Target, polymerase nucleotidyl transferase domain-containing protein from Bacteria candidate phyla: MTVQDKLKTEKAREIIRGGNLTYVGMFGSFAKGLQNKKSDVDILFNYNKDKKFSLFDMVDIQEQFEELLGRKVDFVPINGIKKEIKEEVLNSVIDIYGQR

Starting nanobody, numbered sequentially along the chain: QVQLVESGGGSVQAGGSLRLSCAASGNTDSLYQMGWFRQGPGKEREGVASIDLEDDTPYYTDSVKGRFTISQDNAKNTIYLQMNSLKPEDTAMYFCAGLARLPDDDSPRAPLFYWGRGTQVTVSS

Co-folded model of the target and the binder:
């Protein structure tokens, strides 16, 4: 299974629900088809703004995605993207779950 | 990139206090959250406290609320963890962590999470 296929599984949905995520997308080398065997997976996310979302939550959910994918994951909130590159990232992201 | 260096660990009797420091160096402008994790003997690593560097909002795990205080000094790129009313259960290696924004460079991928080497805290009864 590809990384994109693994992100669309029920196991991935359980991670998304458990983390109260409202959006998940894949960006970076995997979204551009430039990945190799050593490429990290870049995951873009948003979350329910009515709830607290801490560094603890980010680390826990990142580790769950790493376990699912068997590779290192960069787990990035939409508000963690610098203004200068936000348009480029959003133009190339592959949407996996939810709305941005 | 970013380097995180912890200090302030040591041994103390139950009921005592310690203050941990974590100094960040390198591309520190990219950091927007920092915090503390700990790993006790035979336990998994757990979050302790974190702080949003931009609005100063702290977060704590339930077991330390009211006893620990996280704070920052932006001028020194340093966060602190004031630990009061320490218990033997607080004995652990304490790790500083930092979360950076995605770099605006072309290709190379700097890590978004940075970890320190840890500082040992031992609380005796």
């Amino acid at each position: 299974m590809t990384v994109q296929d693994k992100l669309k599984t029920e196991k991935a949905r359980e991670i998304i629900r458990g983390g109260n995520l409202t959006y998940v997308g894949m960006f970076g080398s995997f979204a551009k088809g430039l990945q190799n065997k050593k490429s990290d997976v870049d995951i873009l996310f948003n979350y329910n703004k009515d709830k607290k979302f801490s560094l603890f939550d980010m680390v826990d959910i990142q580790e769950q995605f790493e376990e699912l994918l068997g590779r290192k994951v960069d787990f990035v909130p939409i508000n963690g993207i610098k203004k200068e590159i936000k348009e480029e990232v959003l133009n190339s992201v592959i949407d996996i779950y939810g709305q941005r | 990139q970013v380097q995180l260096v912890e200090s302030g660990g040591g041994s103390v009797q139950a009921g005592g206090s310690l203050r941990l420091s974590c100094a960040a160096s390198g591309n520190t402008d990219s950091l927007y959250q920092m915090g503390w994790f700990r790993q006790g003997p035979g336990k998994e690593r757990e979050g302790v406290a974190s702080i949003d560097l931009e609005d100063d909002t702290p977060y704590y795990t339930d077991s330390v609320k009211g006893r620990f205080t996280i704070s920052q000094d932006n001028a020194k790129n340093t966060i602190y963890l004031q630990m009061n009313s320490l218990k033997p259960e607080d004995t652990a290696m304490y790790f500083c962590a930092g979360l950076a924004r995605l770099p605006d460079d072309d290709s190379p991928r700097a890590p978004l999470f940075y970890w320190g080497r840890g500082t040992q805290v031992t609380v005796s009864s």

The structures and binding effects described here, however plausible, were computed rather than measured.

## Trial 1: p.Ala97Tyr

When the binder took on p.Ala97Tyr in CDR3, the predicted result was a loss of binding. Ala97 had only grazed the target's Leu55, and the variant could not be placed on the target with confidence. An aromatic ring may have been too large for the site, and the starting sequence remained the working design.

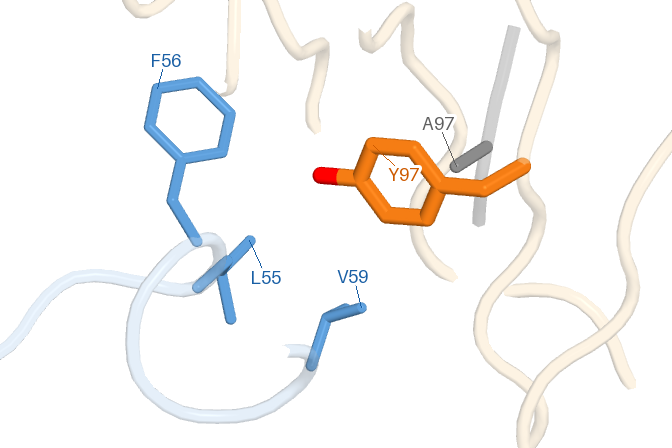
The p.Ala97Tyr site with target Leu55, Phe56 and Val59; close-ups show the old side chain in gray, the new one in orange and target residues in blue. In every panel, a dashed line is a polar contact in that particular model; the text counts only contacts that most of the models share.

## Trial 2: p.Leu112Ile

Predicted binding strength for the CDR3 variant p.Leu112Ile was lower than for the working design. Leu112 had rested against Asp74 and Val76 on a target strand, whereas its isomer yielded no reliable bound structure. Since both residues are hydrophobic, branching closer to the backbone was a possible cause.

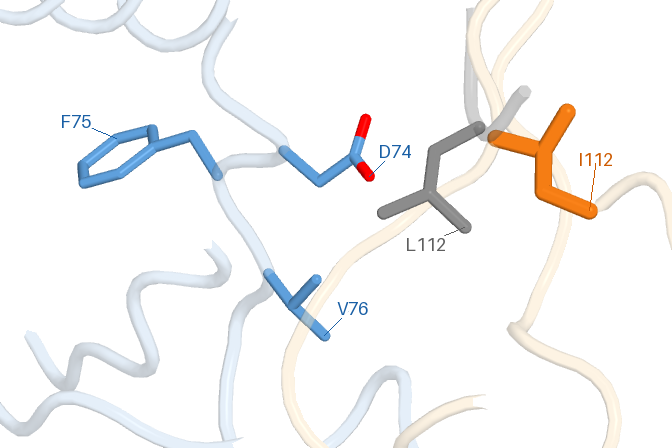
The p.Leu112Ile variant laid onto the earlier design's pose, beside target Asp74, Phe75 and Val76.

## Trial 3: p.Phe113Ile

As modelled, p.Phe113Ile in CDR3 was a gain for binding. Phe113 had lain against the target's helical residues Leu55, Met58, Val59 and Gln62. Isoleucine kept all but Leu55, and the binder's Ser50 gained contact with target Phe56. The smaller hydrophobic side chain perhaps let the helix settle more comfortably against the nanobody. The mutation was carried forward.

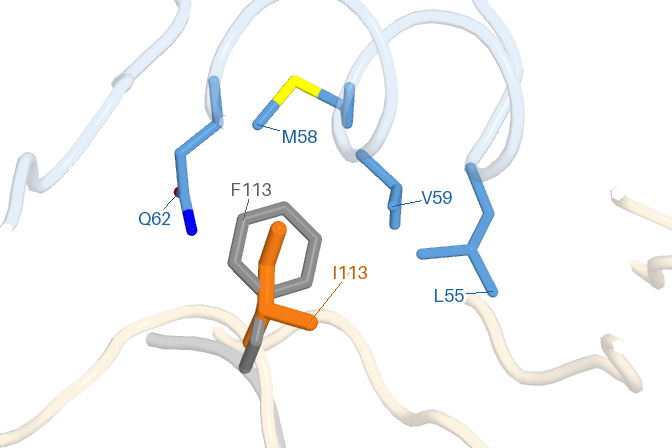
The p.Phe113Ile site with target Leu55, Met58, Val59 and Gln62.

## Trial 4: p.Asp52Tyr

With p.Asp52Tyr in CDR2, the complex was expected to form about as readily as before. The aspartate's salt bridge to target Lys52 gave way to tyrosine packing against target Lys52 and Phe53, with a hydrogen bond to the Phe53 backbone. Binder Gln33 and Leu112 also gained packing. These additions apparently only repaid the lost ion pair, and aspartate was retained.

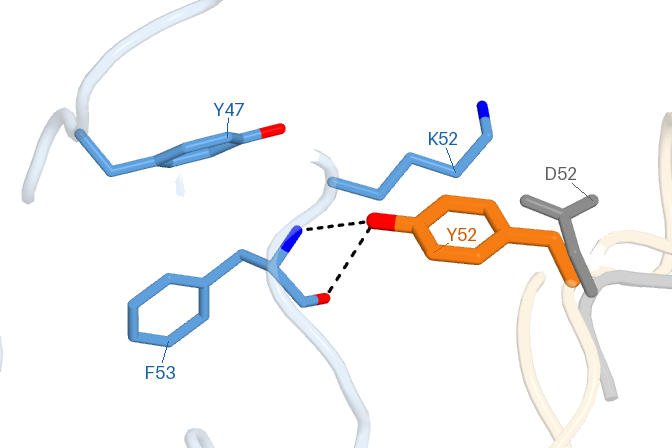
The p.Asp52Tyr site with target Tyr47, Lys52 and Phe53.

## Trial 5: p.Gly35Asn

Introducing p.Gly35Asn into CDR1 resulted in a large predicted loss of binding. Gly35 had sat just within reach of target Leu55, and no dependable complex emerged with asparagine. As at binder position 97, there was probably little room for a larger side chain near this leucine.

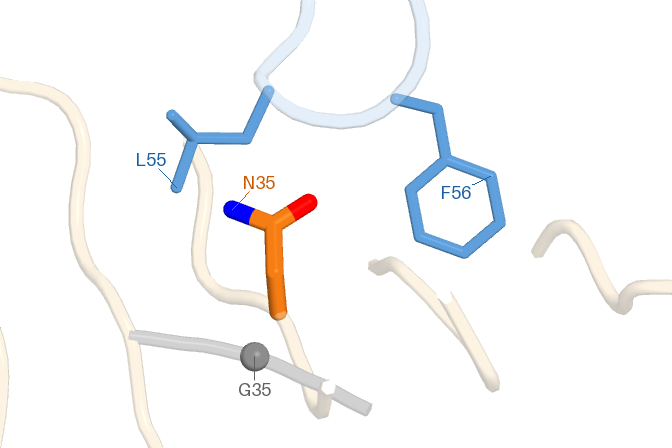
The p.Gly35Asn site with target Leu55 and Phe56.

## Trial 6: p.Leu112Asp

Computed binding for p.Leu112Asp was weaker than for the working design. Leucine's hydrophobic contact with target Val76 was replaced by a carboxylate close to target Asp74. The binder's Ala110 and Pro111 took up packing against Val76, but this seemingly did not offset the repulsion between like charges.

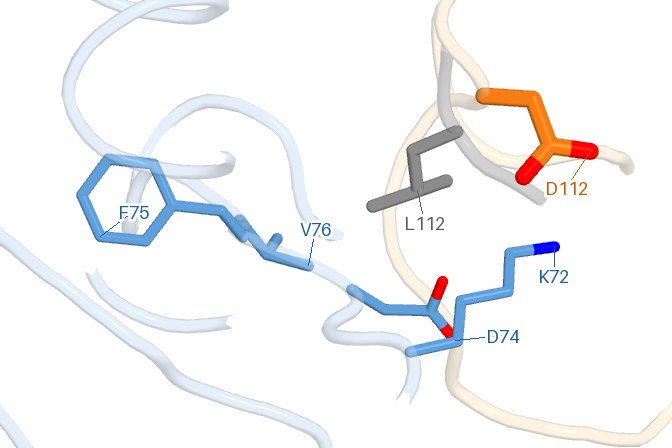
The p.Leu112Asp site with target Lys72, Asp74, Phe75 and Val76.

## Trial 7: p.Tyr32Arg

Judged by the prediction, p.Tyr32Arg in CDR1 was of little consequence for binding. Tyrosine had brushed target Pro77 and Gly80; in a shifted pose, arginine brushed Phe53 instead. The binder gained packing against target Phe45, Ser54 and Leu55 but lost contacts with Val76, Asn79 and Ile81. The exchange appeared roughly even, and the mutation was not kept.

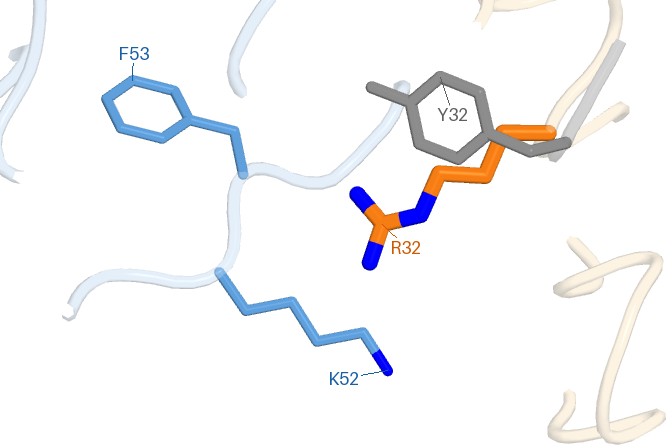
The p.Tyr32Arg site with target Lys52 and Phe53, the old binder laid onto the new pose.

## Trial 8: p.Ser30Asp

Once the binder carried p.Ser30Asp in CDR1, the complex was predicted to form more readily. Serine had made no lasting contact with the target, whereas aspartate formed a salt bridge with Lys82 in a target loop. The benefit plausibly came from pairing that charge without giving up an existing interaction. Asp30 joined Ile113 in the working design.

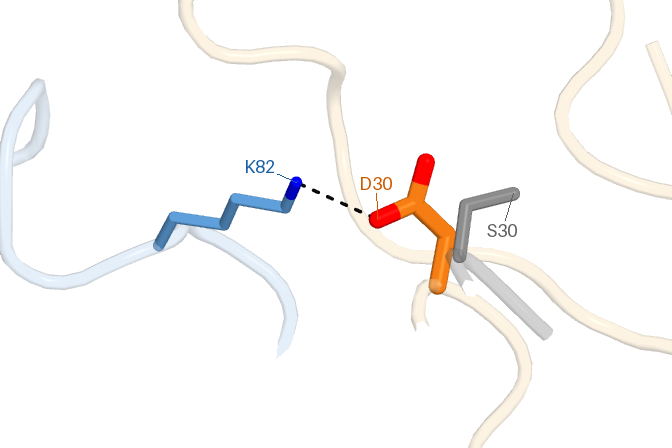
The p.Ser30Asp site with target Lys82.

## Trial 9: p.Pro103Lys

When CDR3 took on p.Pro103Lys, the result was a large improvement in predicted binding. Proline had scarcely reached target Ile85, while lysine packed against target Lys82. Binder Leu102 gained a backbone-to-backbone hydrogen bond with Lys82, and binder Asp105 gained packing against target Phe27 and a salt bridge with target Lys32, although Leu112 left target Val76.

Proline restricts backbone geometry, so its removal may have freed CDR3 to lie more closely along the target loop. The mutation entered the working design.

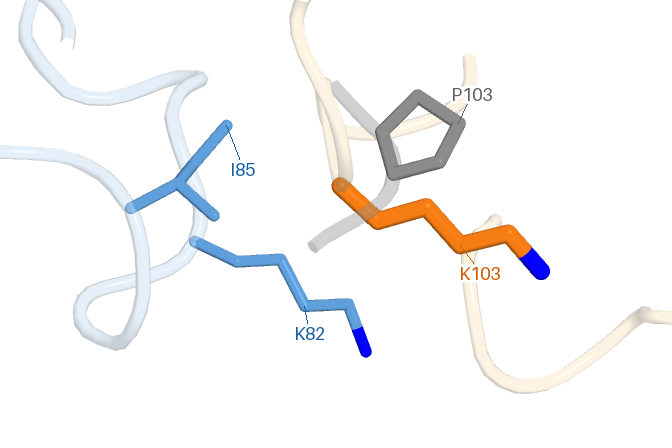
The p.Pro103Lys site with target Lys82 and Ile85.

## Trial 10: p.Leu112Tyr

Modelled binding strength for p.Leu112Tyr fell far below that of the working design. Where leucine had packed only against target Asp74, tyrosine also covered Phe75 and Val76 and hydrogen-bonded to Gln62 and the Phe75 backbone. However, binder Asp105 lost target Phe27, and binder Ile113 lost target Val59. The bulky ring may have made its own contacts at the expense of the surrounding fit.

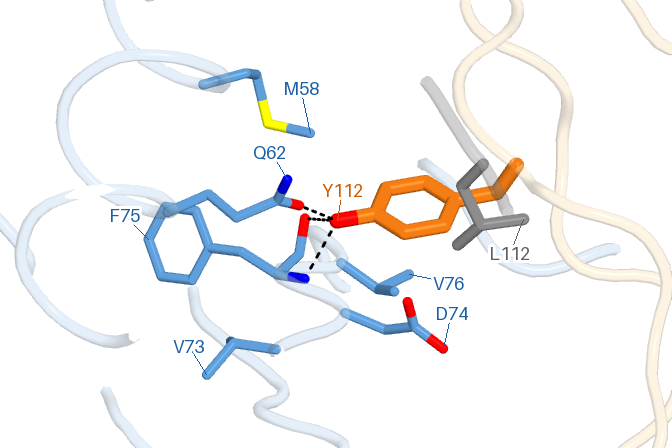
The p.Leu112Tyr site with target Gln62, Asp74, Phe75 and Val76.

## Trial 11: p.Leu102His

By the computed account, p.Leu102His in CDR3 was a major loss for binding. Leucine had nestled among target Phe27, Val76, Ile81 and Ile85. Histidine preserved the backbone hydrogen bonds to target Gly80 and Lys82 but lost both isoleucines, while binder Asp105 left target Phe27 and Val89 and approached the like-charged Asp42. A flat, polar ring was probably a poor match for this hydrophobic cluster.

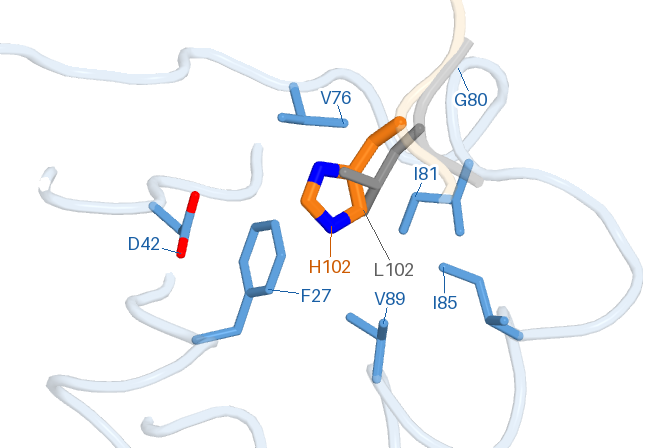
The p.Leu102His site with target Phe27, Val76, Gly80, Ile81 and Ile85.

## Trial 12: p.Pro111Arg

After p.Pro111Arg in CDR3, the complex was predicted to form about as readily as that of the working design. Proline had only skimmed target Asp74. Arginine made salt bridges with target Glu66 and Asp74 and a hydrogen bond to the Val73 backbone, but also came near Lys72. That repulsion and the cost of desolvating charges may have cancelled the benefit. Proline stayed.

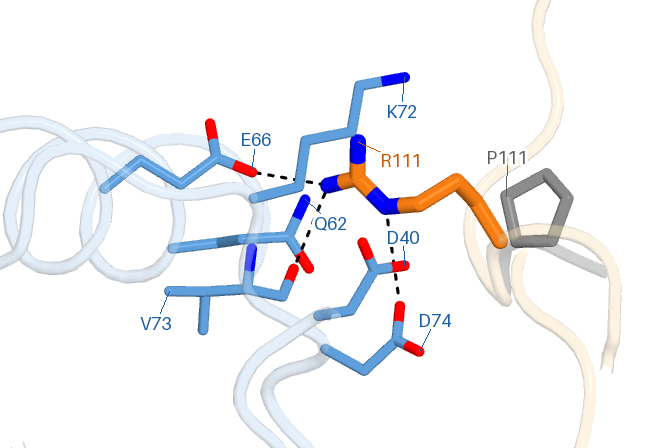
The p.Pro111Arg site with target Glu66, Lys72, Val73 and Asp74.

## Trial 13: p.Arg101Gln

Giving the binder p.Arg101Gln in CDR3 led to a predicted loss of binding. Both side chains packed against target Gly80 and Lys82, but only arginine hydrogen-bonded to the backbone of Asn79. Glutamine can also donate hydrogen bonds, so its shorter reach was a likely limitation.

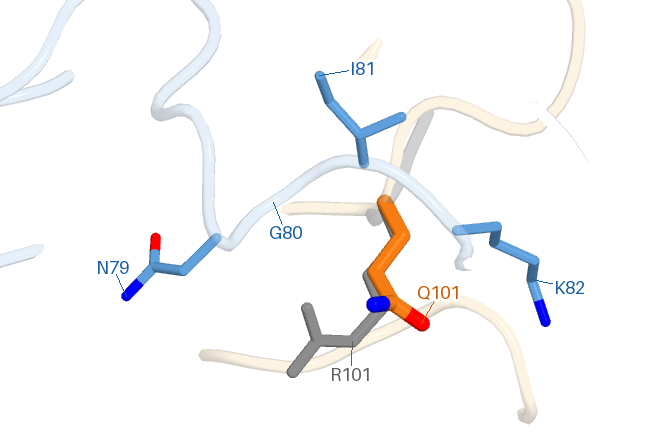
The p.Arg101Gln site with target Asn79, Gly80, Ile81 and Lys82.

## Trial 14: p.Asp104Phe

Expected binding strength for the CDR3 variant p.Asp104Phe was about level with the working design. Aspartate and phenylalanine alike made only glancing contact with target Ile85, and binder Asp105 lost its packing against target Phe27. The ring apparently found little surface to bury itself against, and it was not adopted.

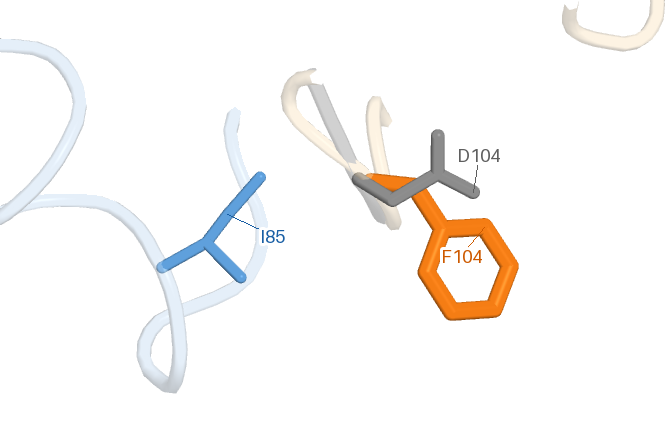
The p.Asp104Phe site with target Ile85.

## Trial 15: p.Lys103Ser

As far as the prediction showed, p.Lys103Ser was a non-event for binding. Serine packed against target Lys82 as lysine had. This suggested that the earlier gain at this position owed more to removing proline than to lysine's charge or length. The working design kept Lys103.

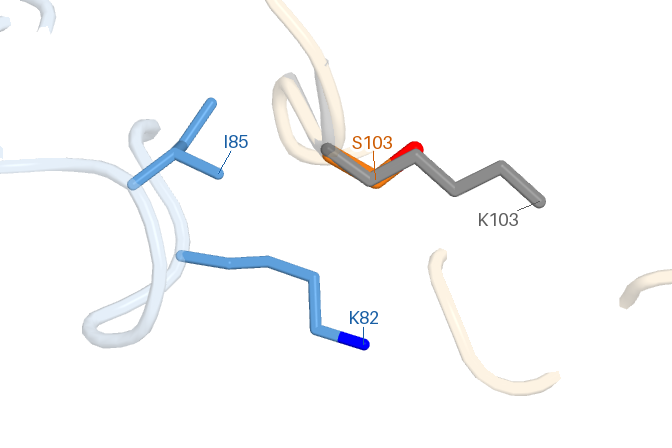
The p.Lys103Ser site with target Lys82 and Ile85.

## Trial 16: p.Ile113Gln

With p.Ile113Gln, the modelled complex formed about as readily as before. Isoleucine, which by then packed only against target Val59, gave way to an amide hydrogen-bonded to target Gln62. The helix offered both nonpolar and polar partners here, and either seemed to serve. Ile113 was retained.

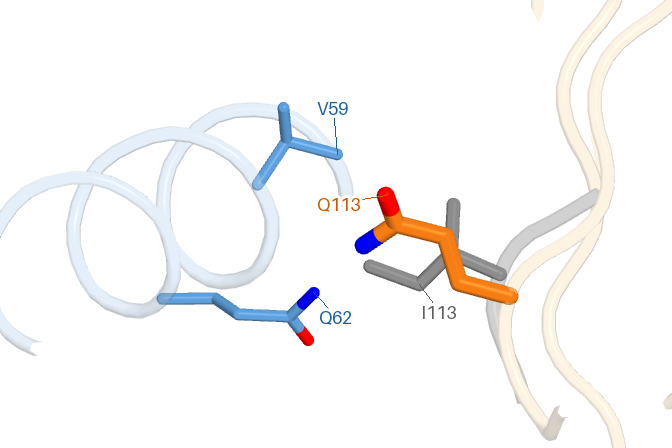
The p.Ile113Gln site with target Val59 and Gln62.

## Trial 17: p.Arg101Thr

When the binder acquired p.Arg101Thr, the computed result was a large loss of binding. Threonine held none of arginine's contacts with target Asn79, Gly80 and Lys82. Further along CDR3, Leu102 lost its backbone hydrogen bond to Lys82, Lys103 its packing there, and Asp105 its contact with target Phe27. The short, branched residue appeared to loosen this whole stretch.

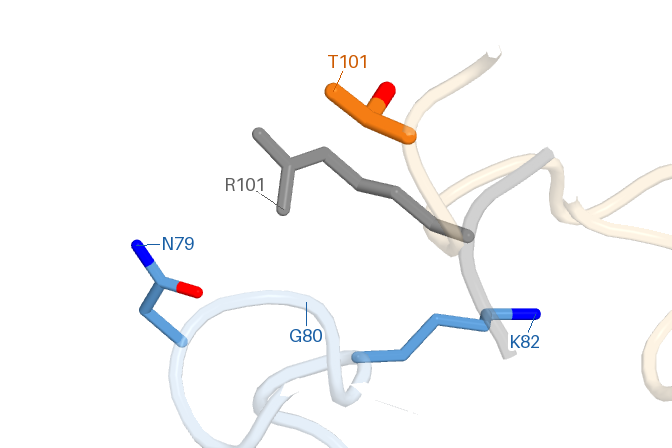
The p.Arg101Thr site with target Asn79, Gly80 and Lys82.

## Trial 18: p.Tyr32Leu

Predicted affinity for p.Tyr32Leu was lower than for the working design. Tyrosine had lightly touched target Pro77 and Gly80, and leucine still grazed Gly80. Elsewhere, the binder lost the Asp30 salt bridge to target Lys82, Leu99 packing against target Leu55, and the Arg101 hydrogen bond to target Asn79. Tyrosine may have supported those neighbours; arginine here had also cost contacts, but had found more compensation in a shifted pose.

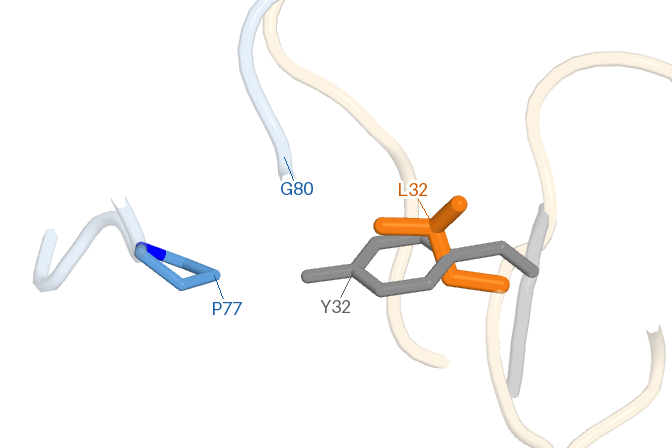
The p.Tyr32Leu site with target Pro77 and Gly80.

## Trial 19: p.Arg101Leu

On the modelled evidence, p.Arg101Leu was a severe loss for binding. Leucine kept the packing against target Gly80 and Lys82, but its side chain could not hydrogen-bond to the Asn79 backbone. Every replacement of Arg101 had lost that bond, which pointed to its importance. The contacts did not explain why leucine cost more than glutamine.

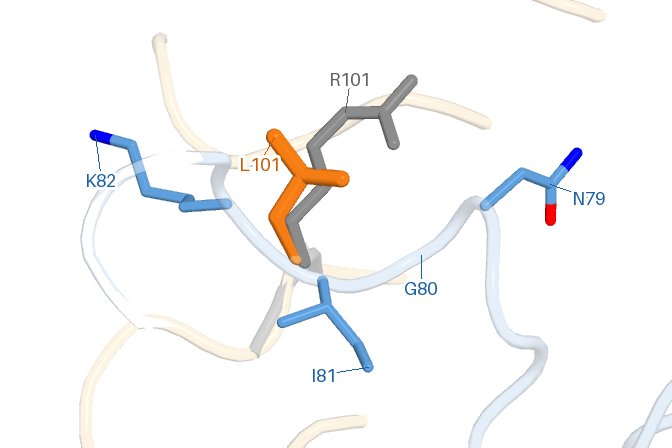
The p.Arg101Leu site with target Asn79, Gly80, Ile81 and Lys82.

## The final design and the target's preferences

The best design combined p.Ser30Asp, p.Pro103Lys and p.Phe113Ile, and was predicted to bind far better than the starting nanobody, through a confidently modelled interface.

Final sequence: QVQLVESGGGSVQAGGSLRLSCAASGNTDDLYQMGWFRQGPGKEREGVASIDLEDDTPYYTDSVKGRFTISQDNAKNTIYLQMNSLKPEDTAMYFCAGLARLKDDDSPRAPLIYWGRGTQVTVSS

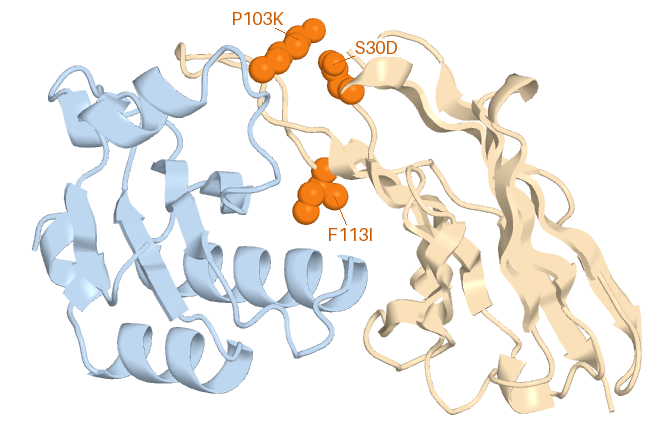
The final complex, with the target in pale blue, the binder in pale orange and the side chains that differ from the start as orange spheres.

The predictions favored a binder whose CDR3 closely followed the target's Asn79 to Lys82 loop. This called for arginine at position 101 to reach the target backbone, aliphatic leucine at 102 to fill the hydrophobic cluster, and lysine or serine rather than proline at 103. From CDR1, an aspartate at 30 complemented target Lys82.

The target's helical patch of Leu55, Phe56, Met58 and Val59 was covered by binder Phe37, Ser50, Leu99, Ile113 and Trp115. Here the predictions favored keeping positions 35 and 97 small, with isoleucine or glutamine rather than phenylalanine at 113. Salt bridges ran from binder Arg45 to target Glu63, from Asp105 to target Lys32, and from Arg109 to target Asp42 and Asp74, though these binder residues were never mutated.

The predictions argued against replacing binder Arg101, against histidine at 102 or leucine at 32, and against exchanging Leu112 for an acidic, bulky aromatic or beta-branched residue. Extra contacts at binder positions 52 and 111 brought no clear gain. New interactions seemed most useful when they avoided like charges and left the hold on the target's loop and helix intact.